# Fitting an antibody to an RNA-binding S4 domain

The starting design is an antibody Fv, a pair of heavy-chain and light-chain variable domains, and both halves rest against the target, an RNA-binding S4 domain-containing protein from the Terrabacteria group. All structures and binding effects here are computed predictions, so experiments might show something different.

Target sequence: MTDSPRIPPGTTLGQALKLGNVASTGGEAKVLVQSGEVLVNGEVETRRGRRLEAGDVVEVELAGERLEVG

Starting design: VH: EVQLVESGGGLVKPGGSLRLSCAASGFTVSSYRMHWVRQTPEKRLEWVATIKRVSGNQYFPDSVKGRFTISRDNAKNSLYLQMNSLRAEDTAVYYCARSLTLRSRGGYLAMDVWGQGTTVTVSS VL: DIVMTQTPLSLSVTPGQPASISCKSSQRVKLFNIDNPLNWYLQKPGQSPQLLIYYASNRASGVPDRFSGSGSGTDFTLKISRVEAEDVGVYYCMQTGLFTYTFGGGTKVEIK

Residues are numbered sequentially along each chain. Heavy-chain Arg33 and Lys52 form salt bridges with target Glu37, while heavy-chain Arg53 pairs with target Glu61. Heavy-chain Gly106 and Gly107 make backbone hydrogen bonds to target Ala63. Light-chain Phe32 lies against target Glu28, Val31, Leu32 and Leu62, with light-chain Asn33 and Ile34 meeting target Val22 and Ala63, respectively.

Each variant is made from the best design so far, called the parent, and compared with it.

## CDR-H2 and the loops around it

Would tyrosine in place of heavy-chain Asn57, isoleucine in place of Gln58 and arginine in place of Tyr108 mature affinity? No, predicted affinity stays about flat, and the parent is kept. In the parent, heavy-chain Asn57 grazes target Ser35 and Gly36, heavy-chain Tyr108 grazes target Glu61, Leu62 and Gly64, and heavy-chain Gln58 has no lasting contact. There may be little to lose here, but the variant's placement is too uncertain to explain the result.

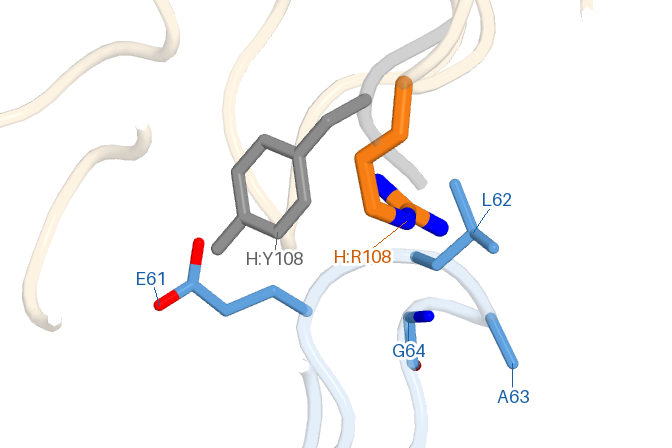
Arginine in place of heavy-chain Tyr108 near target Glu61 to Gly64, with the old side chain gray, the new one orange and the target's residues blue. Each close-up shows one of several predicted models, with close polar atoms joined by dashes; the text goes by what most predictions agree on, which may be fewer bonds.

Does serine in place of heavy-chain Asn57, with phenylalanine in place of light-chain Ile34 and leucine in place of light-chain Pro37, strengthen binding? Yes, predicted binding strengthens, and this variant becomes the parent. Where the isoleucine meets only target Ala63, the larger phenylalanine also reaches Val22 and Glu65. Hydrogen bonds appear from heavy-chain Arg105 to the backbone of target Asn21, and between the backbones of light-chain Asn33 and target Val22. Neither the serine nor the leucine makes a steady contact, so the ring is a plausible contributor, though its effect is not isolated.

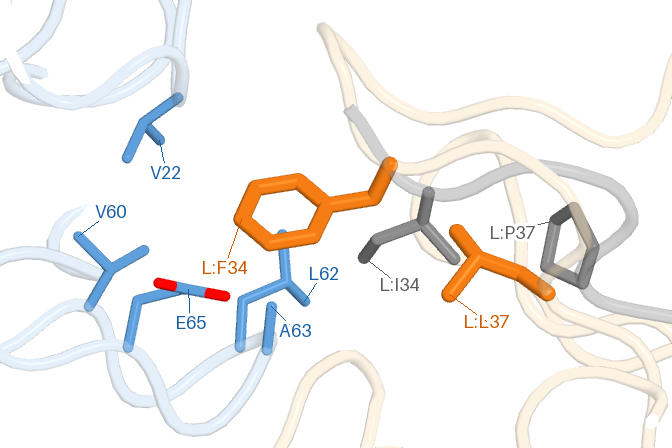
Phenylalanine in place of light-chain Ile34 and leucine in place of Pro37, with target Val22, Leu62, Ala63 and Glu65.

Is a variant with lysine in place of heavy-chain Arg53 and aspartate in place of Ser55 likely to gain or lose affinity? It is predicted to lose affinity. Lysine keeps the positive charge but only brushes target Glu61, and the salt bridge disappears. The aspartate settles against target Val44, a nonpolar partner for a charged group, and heavy-chain Lys52 loses its hydrogen bond to the backbone of target Ser35. Either replacement could be responsible.

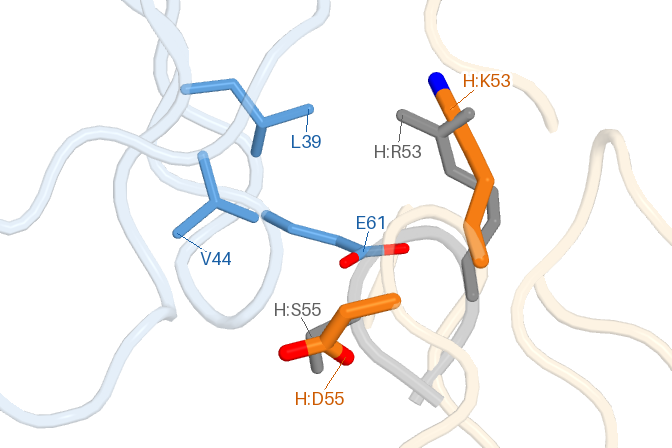
Lysine in place of heavy-chain Arg53 and aspartate in place of Ser55, with target Leu39, Val44 and Glu61.

## Where CDR-L1 meets CDR-H3

Does glycine in place of heavy-chain Ser104, with tyrosine in place of light-chain Phe32 and histidine in place of light-chain Asn33, reduce the hold on the target? Yes, the predicted hold is greatly reduced. In the parent, light-chain Asn33 fits along the target's loop, hydrogen bonding to Asn21, Val22 and Ser24, while light-chain Phe32 covers a largely nonpolar patch. A bulkier histidine or an added hydroxyl could disturb these fits, although the variant has no reliable structure to confirm it.

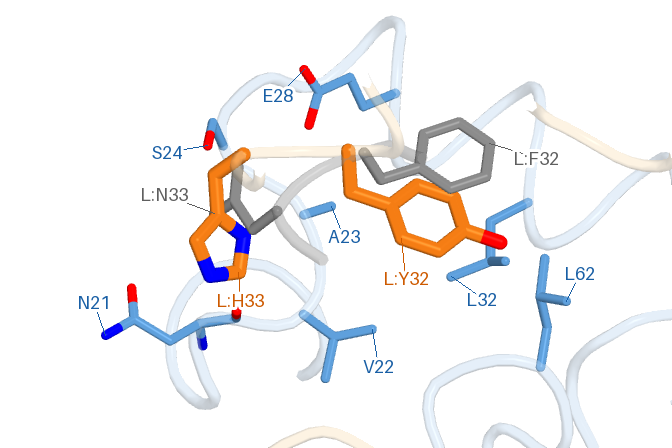
Tyrosine in place of light-chain Phe32 and histidine in place of Asn33, with target Asn21 to Ser24, Glu28, Leu32 and Leu62.

Relative to the parent, would phenylalanine in place of heavy-chain Leu109 and arginine in place of light-chain Phe34 raise or lower binding? They are expected to lower it sharply. The parent's leucine rests on target Leu62, and its phenylalanine on target Val22, Ala63 and Glu65. The variant cannot be placed with confidence, so crowding by the new ring and an awkwardly buried charge remain only possibilities.

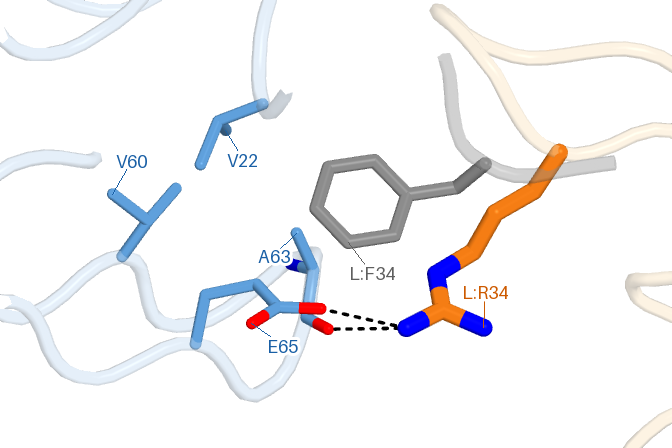
Arginine in place of light-chain Phe34, with target Val22, Val60, Ala63 and Glu65.

Does it hurt or help to put asparagine in place of heavy-chain Tyr59, histidine in place of heavy-chain Gly106 and isoleucine in place of light-chain Phe34? It hurts predicted binding. The glycine's backbone hydrogen bond to target Ala63 goes, as do the tyrosine's faint contacts and the bond from heavy-chain Arg105 to target Asn21. Isoleucine reaches the same target residues as phenylalanine, and the contacts do not single out a cause.

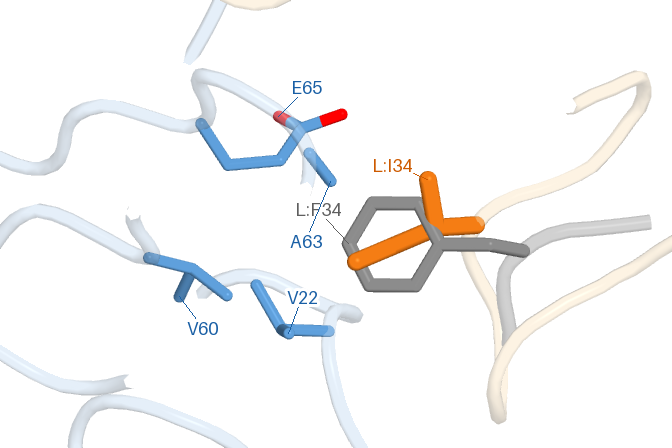
Isoleucine in place of light-chain Phe34, with target Val22, Val60, Ala63 and Glu65.

## Around target Glu61

Would glutamine in place of heavy-chain Arg53 and asparagine in place of Ser55 count as affinity maturation? No, they erode predicted affinity. Glutamine offers target Glu61 a neutral hydrogen bond instead of a salt bridge, and the asparagine finds no steady partner. Heavy-chain Arg105 also loses its links to target Asn21 and Glu65. New packing by heavy-chain Leu102 apparently fails to compensate, which suggests that charge pairing matters on this acidic surface.

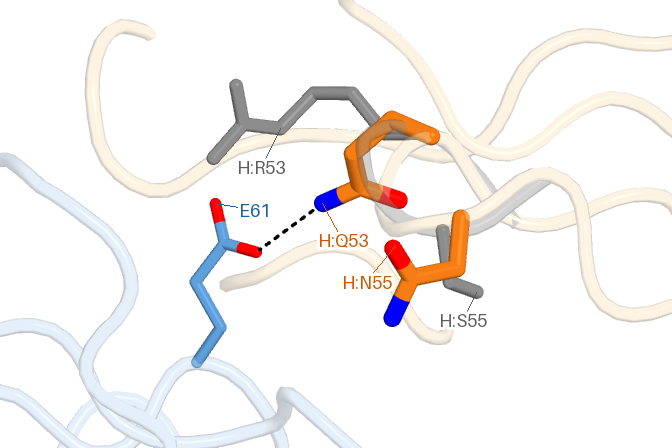
Glutamine in place of heavy-chain Arg53 and asparagine in place of Ser55 near target Glu61, with the old binder laid onto the new pose.

Does lysine in place of heavy-chain Tyr108 strengthen the antibody's grip? No, modelled binding stays roughly where it is, and the parent remains. The tyrosine lies against target Glu61, whereas lysine merely skims target Ala63. Heavy-chain Leu102 picks up packing on that glutamate, perhaps making up the difference. Hydrogen bonds from heavy-chain Arg105 and Gly106 to the target's backbone also vanish, so neither looks indispensable.

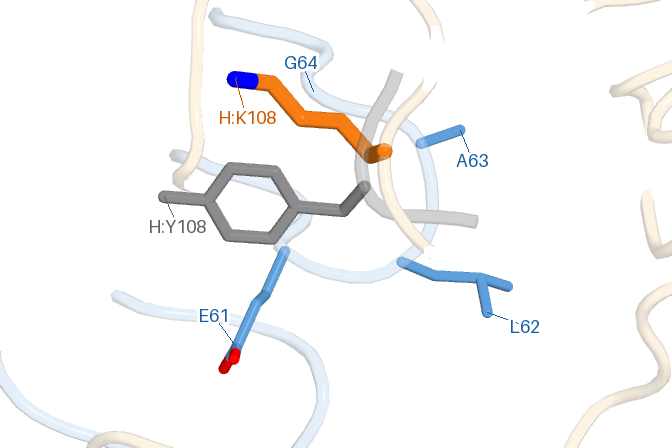
Lysine in place of heavy-chain Tyr108, with target Glu61 to Gly64.

## The nonpolar patch and the rim

Is affinity likely to rise or fall with tyrosine in place of light-chain Phe32 and arginine in place of Phe34? It is predicted to fall steeply. Between them, the parent's rings cover target Val22, Val31, Leu32, Leu62 and Ala63. Both replacements bring polar groups that would be costly to shield from water there, even with glutamates nearby. That reading rests on the parent, since the variant's pose is unresolved.

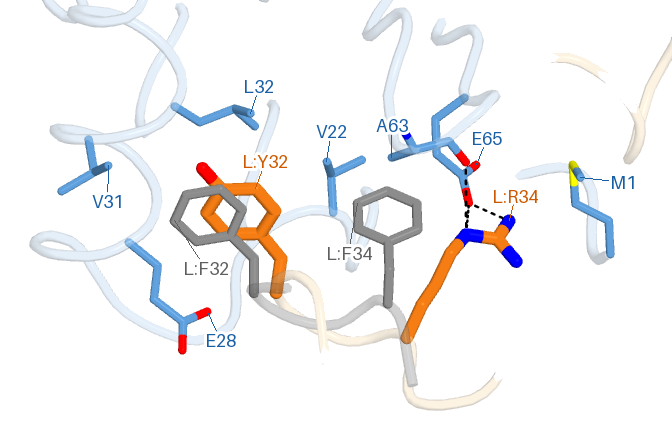
Tyrosine in place of light-chain Phe32 and arginine in place of Phe34, with target Val22, Glu28, Val31, Leu32, Ala63 and Glu65.

Does aspartate in place of heavy-chain Tyr32, together with arginine in place of Ser104, loosen the hold? No, the predicted hold becomes firmer, and both replacements pass into the new parent. Heavy-chain position 32 has no steady target contact before or after, and the arginine, like the serine, only brushes target Ala63 and Gly64. The contacts do not explain this gain.

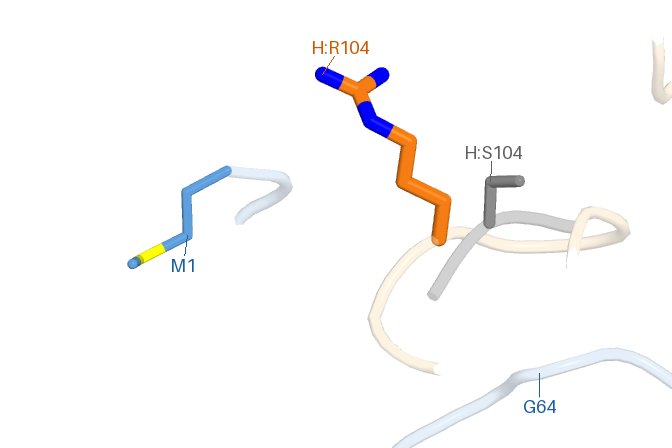
Arginine in place of heavy-chain Ser104, with target Met1 and Gly64.

Against this parent, would tryptophan in place of heavy-chain Ser55 and tyrosine in place of Gly106 raise or lower binding? They lower it, according to the prediction. Tryptophan spreads over target Gly36, Val44 and Thr46, but tyrosine trades the glycine's backbone bond to target Ala63 for a glancing touch on Thr2. Heavy-chain Lys52 loses a hydrogen bond to target Gly36, and light-chain Phe99 leaves target Ser35. The added bulk seems to cost more than it earns.

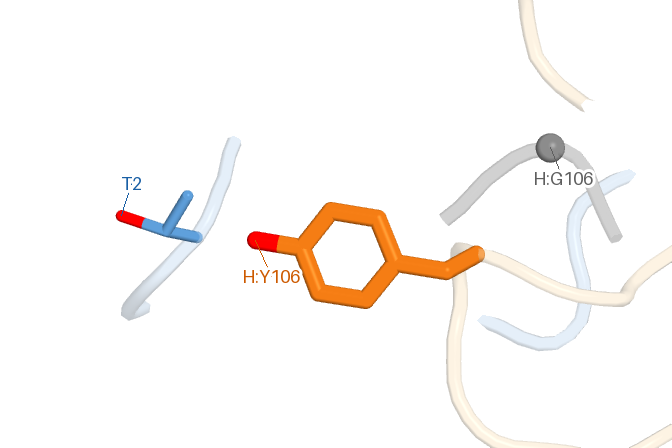
Tyrosine in place of heavy-chain Gly106 near target Thr2, with the old binder laid onto the new pose.

## The light-chain loops and target Leu62

Does proline in place of light-chain Asp35 hurt or help? It helps predicted binding greatly, and the variant becomes the parent. The aspartate has no steady partner, whereas proline nestles against target Ala63, and the antibody shifts. Target Leu62 exchanges heavy-chain Leu109 and light-chain Leu31 and Phe32 for new neighbours, including heavy-chain Arg33 and Tyr108, while heavy-chain Thr101 meets target Glu61. As the only replacement, proline earns the credit. It may work by restricting the loop's shape, removing a negative charge near an acidic surface, or both.

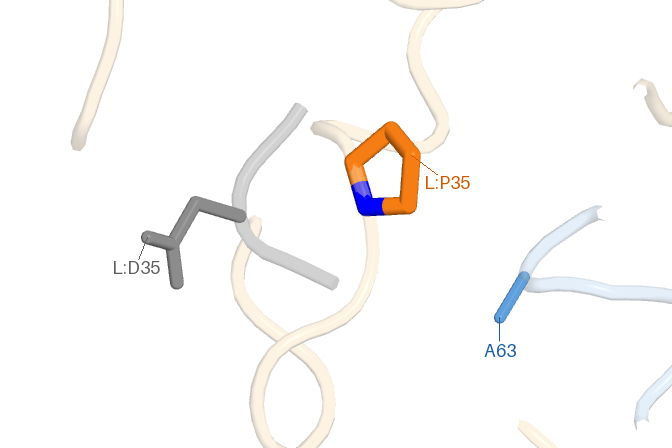
Proline in place of light-chain Asp35 near target Ala63, with the old binder laid onto the new pose.

Would isoleucine in place of light-chain Phe34 and proline in place of Leu37, the starting residues, mature affinity now? No, they severely erode computed affinity. In this parent the phenylalanine spans target Val22, Leu32, Val60, Leu62 and Ala63, and the leucine also touches target Leu62. Isoleucine keeps only target Leu62 and Ala63, and the restored proline makes no lasting contact. The pose shifts and light-chain Pro35 loses its packing, suggesting that these loop residues work as a unit.

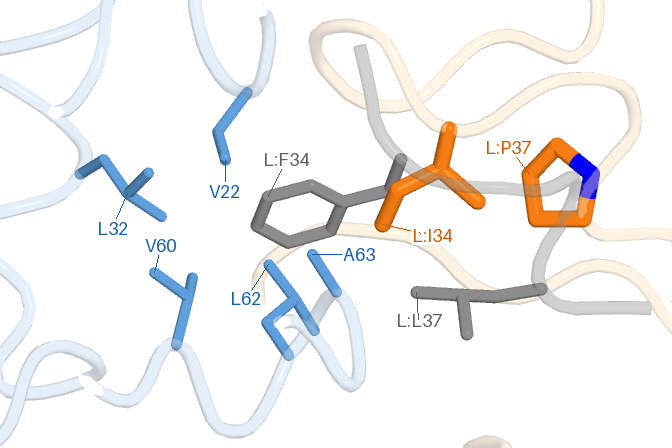
Isoleucine in place of light-chain Phe34 and proline in place of Leu37, with target Val22, Leu32, Val60, Leu62 and Ala63.

Does glutamate in place of light-chain Phe32, with arginine in place of Asn33 and asparagine in place of Leu98, strengthen binding? No, predicted binding gets far weaker. The replacements remove the ring lying on the target's helix, the asparagine bonded to its loop and the leucine touching target Ser35. The new glutamate might also repel target Glu28. No dependable pose emerges, and the loss cannot be divided among the three.

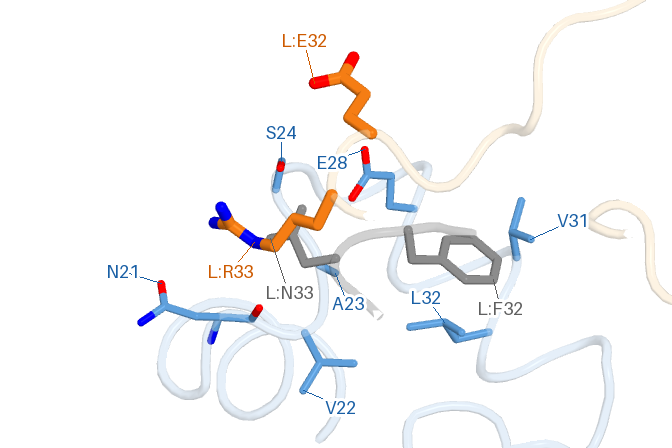
Glutamate in place of light-chain Phe32 and arginine in place of Asn33, with target Asn21 to Ser24, Glu28, Val31 and Leu32.

## Between target Glu37 and Glu61

Is a variant with alanine in place of heavy-chain Lys52, serine in place of Thr101 and asparagine in place of Arg104 likely to gain or lose affinity? A large loss is predicted. Alanine cannot keep the lysine's salt bridge to target Glu37, and serine gives up the threonine's packing on target Glu61. The antibody shifts, separating heavy-chain Arg33 from target Leu62. Removing the arginine's positive charge from beside target Arg66 and gaining hydrogen bonds elsewhere apparently cannot offset these losses.

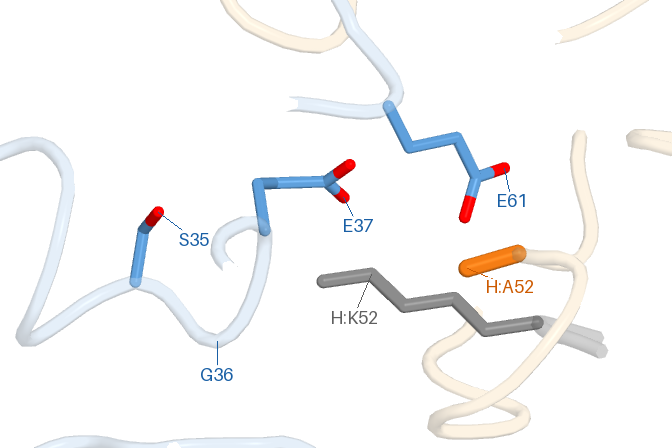
Alanine in place of heavy-chain Lys52, with target Ser35, Gly36, Glu37 and Glu61.

Does lysine in place of heavy-chain Arg33 reduce the hold on the target? Yes, the modelled hold is reduced. Arginine forms salt bridges with target Glu37 and Glu61 while leaning on Leu62, and lysine keeps only the bridge to Glu37. Since the charge is unchanged, arginine's longer reach and broad, flat tip probably make the difference.

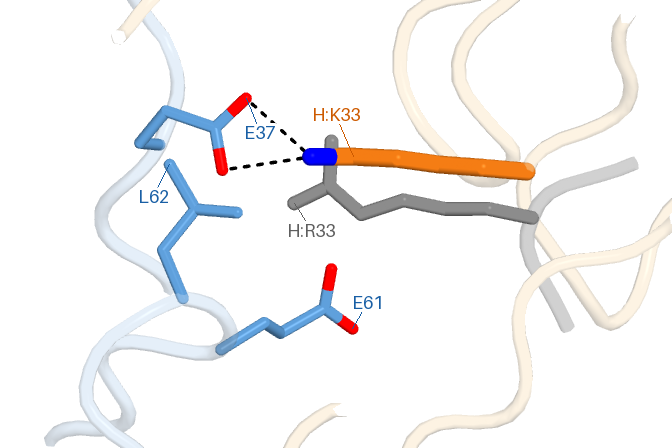
Lysine in place of heavy-chain Arg33, with target Glu37, Glu61 and Leu62.

## The interface as a whole

The best design is the variant that introduces light-chain Pro35. It also carries light-chain Phe34 and Leu37 and heavy-chain Asp32, Ser57 and Arg104. It is predicted to bind far better than the start, with a confidently modelled interface.

Final design: VH: EVQLVESGGGLVKPGGSLRLSCAASGFTVSSDRMHWVRQTPEKRLEWVATIKRVSGSQYFPDSVKGRFTISRDNAKNSLYLQMNSLRAEDTAVYYCARSLTLRRRGGYLAMDVWGQGTTVTVSS VL: DIVMTQTPLSLSVTPGQPASISCKSSQRVKLFNFPNLLNWYLQKPGQSPQLLIYYASNRASGVPDRFSGSGSGTDFTLKISRVEAEDVGVYYCMQTGLFTYTFGGGTKVEIK

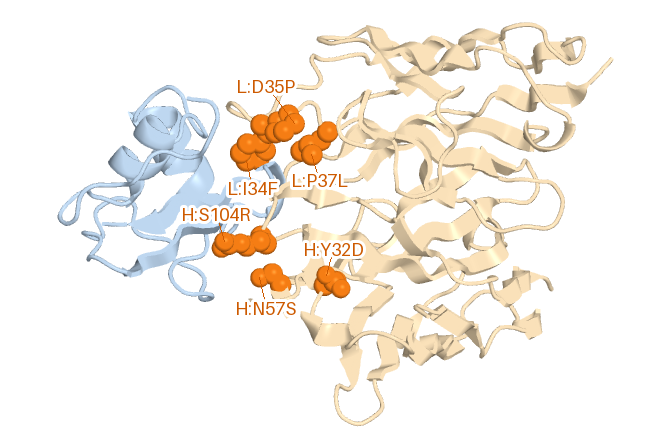
The whole final complex, with the target pale blue, the binder pale orange and side chains that differ from the start as orange spheres.

The predictions favor positive side chains facing target Glu37 and Glu61. Arginine is preferred over lysine at heavy-chain position 33, and variants with combined replacements support keeping heavy-chain Lys52 and Arg53. On the light chain, they favor nonpolar rings at positions 32 and 34, a small hydrogen-bonding asparagine at 33, proline at 35 and leucine at 37, although only the proline is tested alone.

They argue against adding charged or polar groups where those rings sit, and against shortening or neutralizing the salt-bridging side chains. Bulky residues at heavy-chain Gly106 also appear only in variants with weaker predicted binding, always alongside other replacements. On this target, a new contact is best judged together with whatever it displaces.